Fitting a minibinder to a bacterial plasmid stabilization protein

A tyrosine sits on a helix of this bacterial plasmid stabilization protein, at a site that also spans a neighboring helix and nearby strands. The starting design was a 73-residue minibinder.

Target sequence: MYKVFPHKKAVKYYESLDDKTARRINKAIDAISRNPLEGLHIKRLRGTHGGKYRYAVGDLRIVYRVNSEEKTVLIEAIGPRGDIYK

Starting binder: SNPERKLPEKNMIDYVLYLSRKVGKKDPEFKKLAKELKEEPTVEKAKEIARKLMKVVSSKSRRILSLWVEGFQ

Predicted structure:
Amino acid sequence: MYKVFPHKKAVKYYESLDDKTARRINKAIDAISRNPLEGLHIKRLRGTHGGKYRYAVGDLRIVYRVNSEEKTVLIEAIGPRGDIYK
Amino acid sequence: SNPERKLPEKNMIDYVLYLSRKVGKKDPEFKKLAKELKEEPTVEKAKEIARKLMKVVSSKSRRILSLWVEGFQ
């Protein structure tokens, strides 16, 4: 399993969620920790976000980077799909 | 250096300090722990305090703390 580290920005957004939505994000983070590189909800991002992935949770996206050597995931942002790709 | 490693450590310490001060407004033990962490801002000290915090904070804050505690050795 990968160790998951949320960036401060992702923590702030997560804390703003209601409990139901936060539980859905929790399940997504668990899925990412088991396999961050491939899955039904996972896409590799391109262009200026190259080297990053996103996990879809309804209208929300979790954007993260993976360090396979360290087996770590840095969650860079959580937010609405229209706003997350700054 | 490796900014990805340093960033998670700093984020953990800052968040634990923030929560300790917030809880410490009503709990003298956490007021003291916040002072200790500010004086000794190490991952080891932050982990010790985080485990105590997880017993008294909201489920969302507990989830964040557990991610960081599990991620640091």

The binder met the target through helices 1 and 4, and each design edited the best one so far, the baseline. All structures and changes in binding here were computed, not measured.

1. E4L/S61T/R63S/L67V rendered the binder far less potent in the prediction. The edits removed the charges behind salt bridges from binder E4 to target R65 and from binder R63 to target D30. No reliable pose emerged, and no single edit could be blamed.

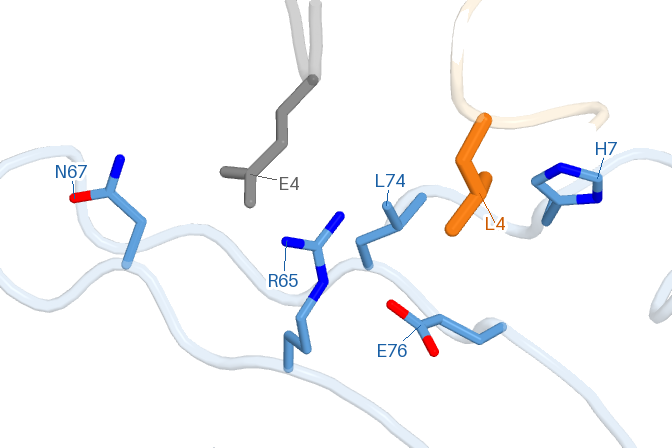
E4L near target H7, R65 and N67, overlaid on the baseline pose, with the old side chain gray, the new one orange and target residues blue. The close-ups each come from a single predicted structure, whose polar contacts are dashed; a bond that most other predictions lack is treated as absent in the text.

2. E4I/L7H/I64Y/G71A weakened predicted binding. Binder E4 again lost its charge, and a larger, more polar tyrosine replaced I64, which had nestled against target P6, V11 and Y14. Either might have hurt, but the variant's placement was too uncertain to tell.

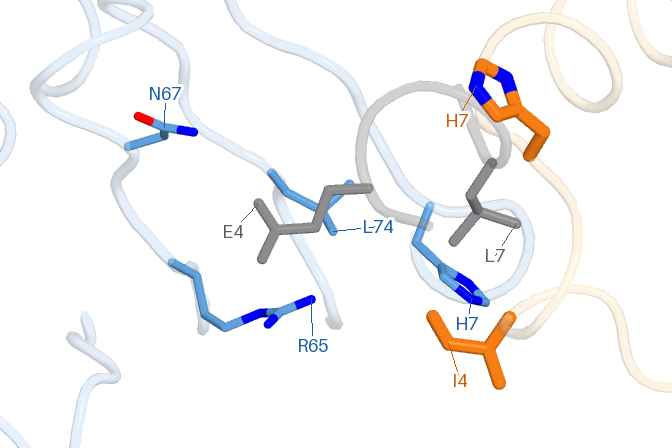
E4I/L7H near target H7, R65, N67 and L74, overlaid on the baseline pose.

3. The computed effect of E4W/K60L/S61K/E70Q on binding was strongly detrimental. Binder K60, on helix 4, had hydrogen-bonded to the backbone of target E15 and L17, which a leucine side chain cannot do. Without a credible pose, its share of the loss was unclear.

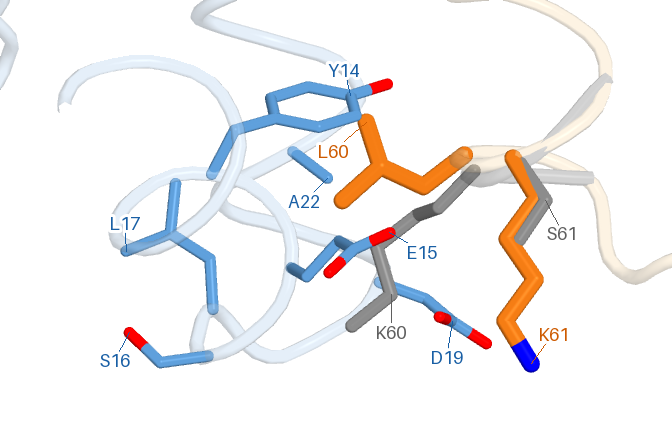
K60L/S61K near target Y14, E15 and L17, overlaid on the baseline pose.

4. For the L67F variant, predicted affinity fell relative to the baseline. The leucine on helix 4 had rested against target P6, whereas phenylalanine reached target I29 instead. The ring may have been too bulky to sit where leucine did.

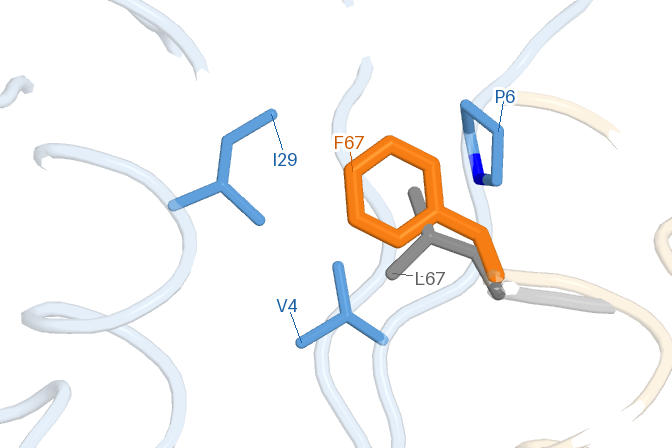
L67F with target V4, P6 and I29.

5. I64E made the modelled binder much less potent, and left it without a dependable pose. Isoleucine had covered the hydrophobic patch formed by target P6, V11 and Y14. Burying a carboxylate there would probably cost water contacts that the patch could not replace.

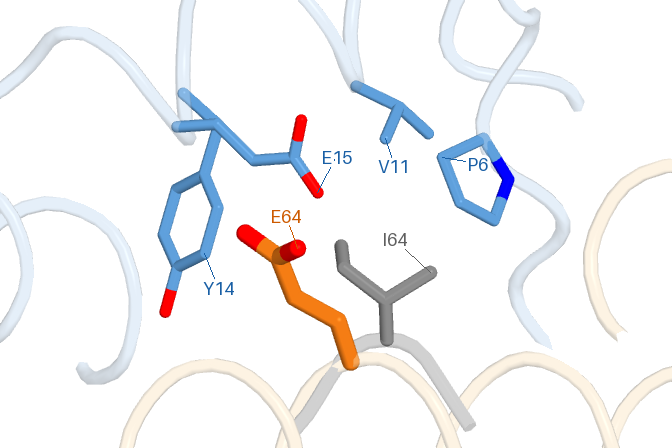
I64E near target P6, V11 and Y14, overlaid on the baseline pose.

6. G71K weakened binding in the model. The glycine, late in helix 4, had grazed target K3 and F5, and lysine merely brushed K3. Bringing two positive charges together may have been the cost.

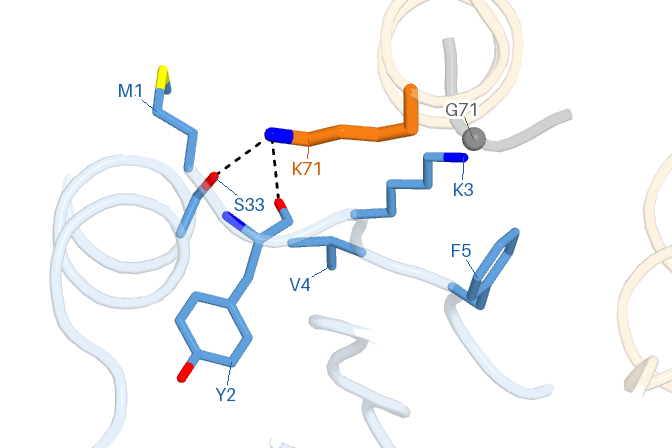
G71K with target K3, V4 and F5.

7. The predicted effect of R5N/K60R/R63K/F72E was highly unfavorable. The edits preserved positive charge at binder positions 60 and 63, but removed R5, which had formed a salt bridge to target E70, and the F72 ring beside target F5. No trustworthy pose showed which mattered.

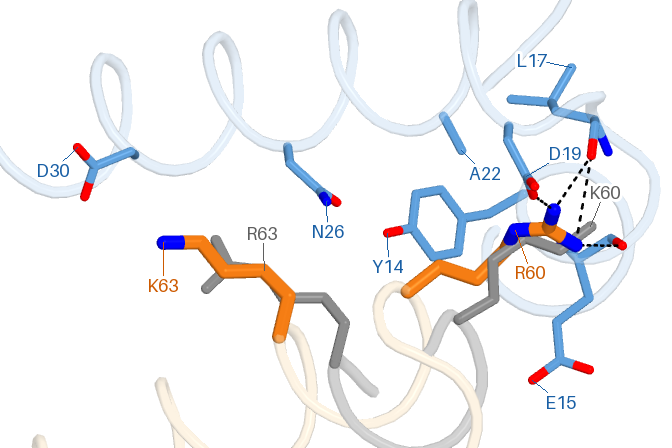
K60R/R63K with target Y14, E15, N26 and D30.

8. With K60E, expected affinity dropped far below the baseline, and the model could not place the binder with confidence. Lysine had lain along target Y14, E15 and A22 while donating hydrogen bonds to the backbone. Glutamate cannot do the latter, and its charge probably clashed with those backbone carbonyls.

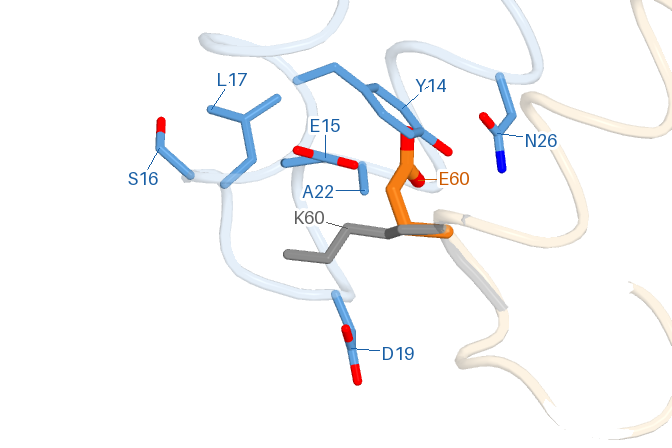
K60E near target Y14, E15, L17 and A22, overlaid on the baseline pose.

9. K60L left the binder far less potent by prediction, again with no settled pose. Leucine offered a nonpolar surface but no charged tip. This suggested that the glutamate's charge was not the whole problem, and that the target favored lysine's amine here.

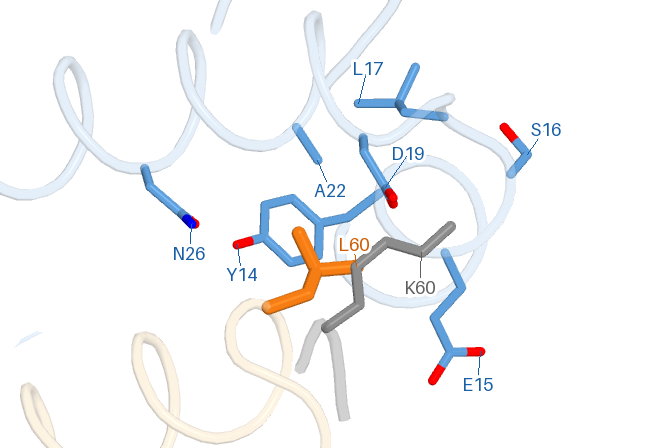
K60L with target Y14, E15, L17 and A22.

10. P8M/N11Y/K60N/I64W weakened computed binding, and the pose shifted. Binder M8 and Y11 spread over target F5 and L74, and W64 reached target I29, I75 and I78. However, binder N60 bonded to target Y14 in place of lysine's backbone partners, and binder Y15 lost its hydrogen bond to target E15. The broader hydrophobic contact apparently did not compensate.

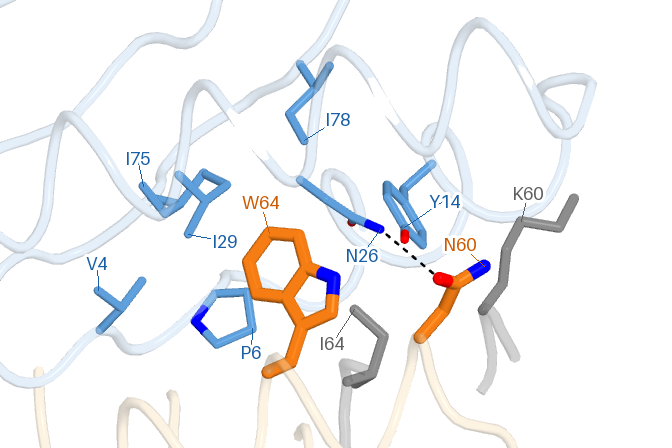
K60N/I64W with target P6, Y14, I29, I75 and I78.

11. The modelled effect of K60W on binding was severely detrimental, with no convincing pose. Tryptophan has a hydrogen-bond donor, but its rigid, uncharged ring presumably could not reach the backbone of target E15 and L17 as the flexible lysine had.

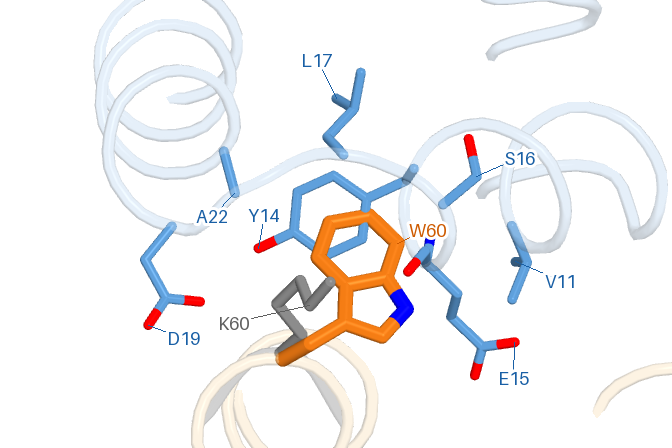
K60W near target Y14, E15 and L17, overlaid on the baseline pose.

12. For the G71L variant, predicted affinity rose sharply. Where glycine had hardly reached target K3 and F5, leucine settled against both, probably covering the ring and the lysine's hydrocarbon stem without adding a charge. Binder R63 gained contact with target Y14, while binder F72 left target F5. This design became the baseline.

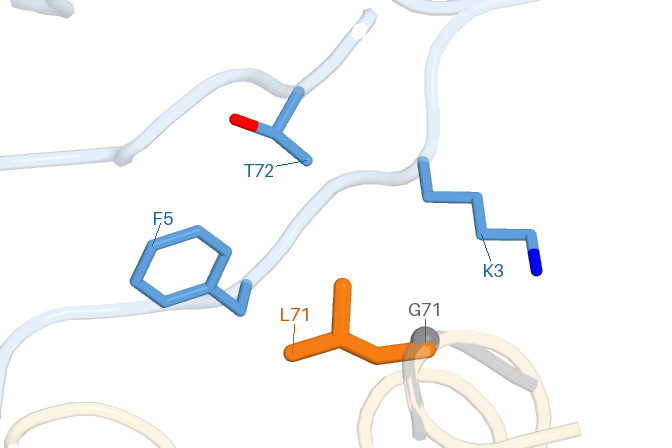
G71L with target K3, F5 and T72.

13. I64V/L67V/E70Q/L71I rendered the binder much less potent in the model, and the pose moved. Binder V64 lost target P6, V67 only skimmed target V4, I71 lost target K3, and Q70 lacked E70's backbone hydrogen bond to that lysine. Shorter or beta-branched side chains may have fitted less snugly, though the edits could not be separated.

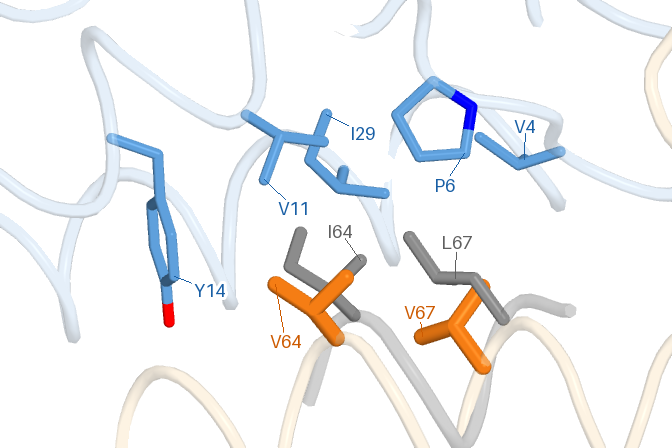
I64V/L67V with target V4, P6, V11 and Y14.

14. P8H/R63Y/W68Y/L71G strengthened predicted binding and became the baseline. On helix 1, binder H8 kept target F5 and added L74. Binder Y63 traded arginine's salt bridge for hydrogen bonds to target D30 and the N26 backbone, and lay against target I29. Binder Y68 stayed on target P6 and bonded to its backbone, but gave up tryptophan's contact with F5. Together these seemed to outweigh the return to glycine at 71, though no edit could take sole credit.

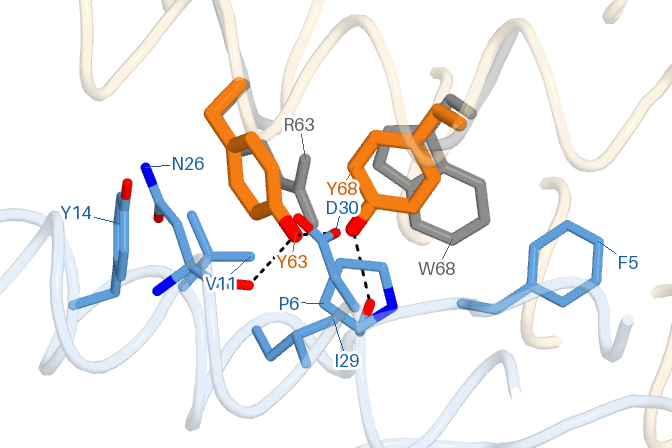
R63Y/W68Y with target F5, P6, N26, I29 and D30.

15. The effect of Y68E on predicted binding was very unfavorable. Glutamate still touched target P6 but lost the backbone hydrogen bond. Binder L7 and N11 also came away from target H7, and binder S61 lost its bond to target E15. An acid seemed ill suited to this nonpolar spot.

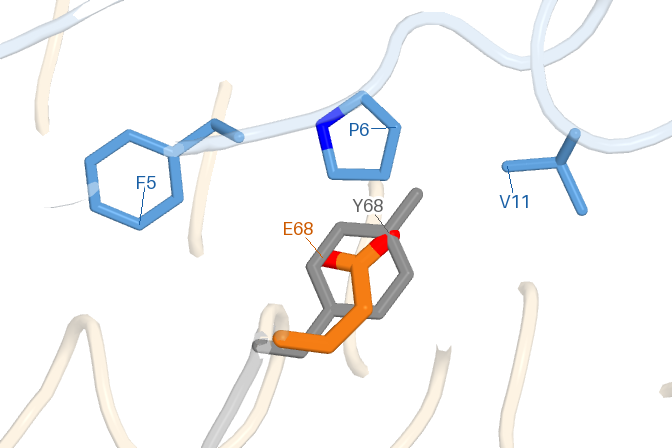
Y68E with target F5, P6 and V11.

16. For Y68D, computed affinity fell steeply. Unlike tyrosine, the short aspartate made no lasting contact with the target. The pose shifted, and hydrogen bonds to target N67 and E15 disappeared, suggesting that position 68 helped seat the whole binder.

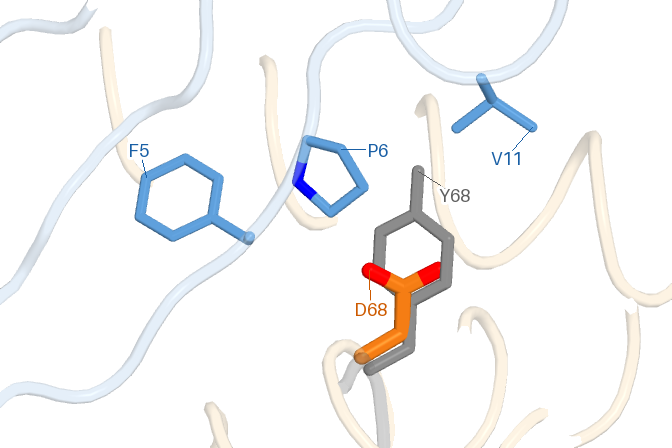
Y68D with target F5, P6 and V11.

17. Y63W was predicted to leave the binder about as potent as the baseline, which was retained. Tryptophan kept target N26 and I29 and added Y14, but lost tyrosine's hydrogen bonds, while binder L67 slipped off I29. Extra ring surface may have offset those losses.

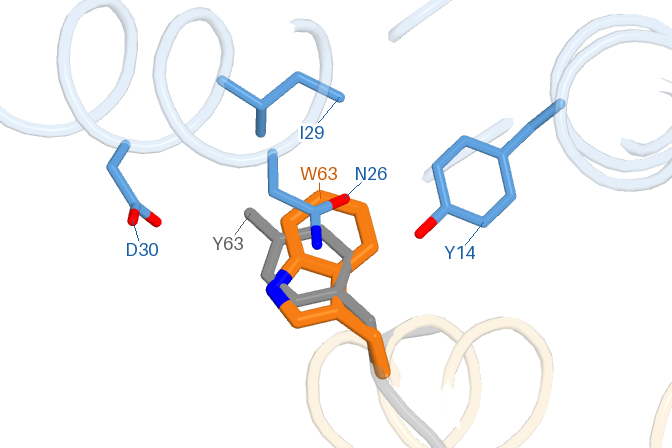
Y63W with target Y14, N26, I29 and D30.

18. Y68F left modelled binding essentially unchanged, so the baseline stood. Phenylalanine gave up the hydrogen bond to target P6 but lay against both P6 and F5. Given how the acids had fared, the ring appeared to matter more than the hydroxyl.

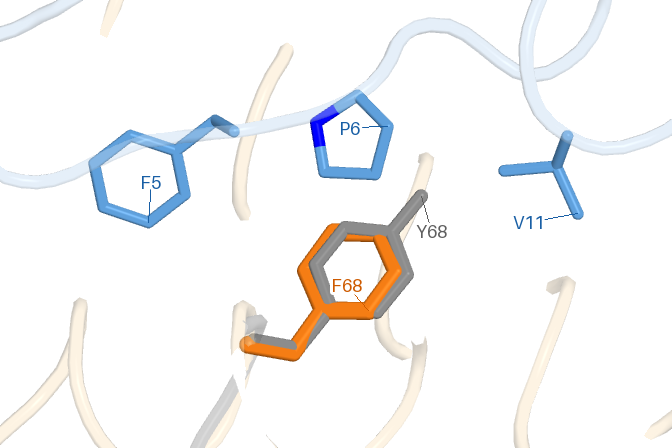
Y68F with target F5, P6 and V11.

The best was design 14, which had a confidently modelled interface and far better predicted binding than the start. With G71L reverted, it differed from the starting binder only by P8H/R63Y/W68Y.

Final binder: SNPERKLHEKNMIDYVLYLSRKVGKKDPEFKKLAKELKEEPTVEKAKEIARKLMKVVSSKSRYILSLYVEGFQ

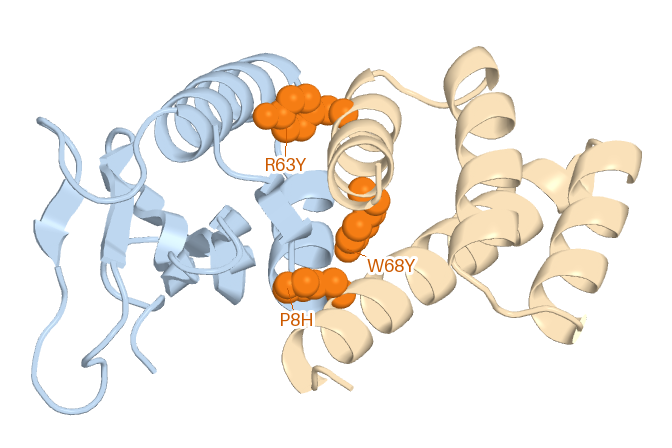
The final complex, with the target pale blue, the binder pale orange and side chains that differ from the start as orange spheres.

Against this target, the predictions favor a hydrophobic face on helix 4 with a lysine at one end. Binder position 60 wants that lysine, reaching the backbone of target E15 and L17. Position 64 suits isoleucine against target V11 and Y14, and 67 suits leucine near target V4, P6 and I29. Position 68 wants an aromatic ring over target P6, with tyrosine and phenylalanine about equal, while 63 accepts tyrosine or tryptophan beside target N26 and I29.

Leucine at binder position 71 was strongly favored in the starting context, but was never tried with the final edits. Helix 1 adds support through H8 against target F5 and L74, and Y15 against target V11 and E15. The predictions argue against acids at binder positions 60, 64 and 68, leucine or tryptophan at 60, phenylalanine at 67 and lysine at 71.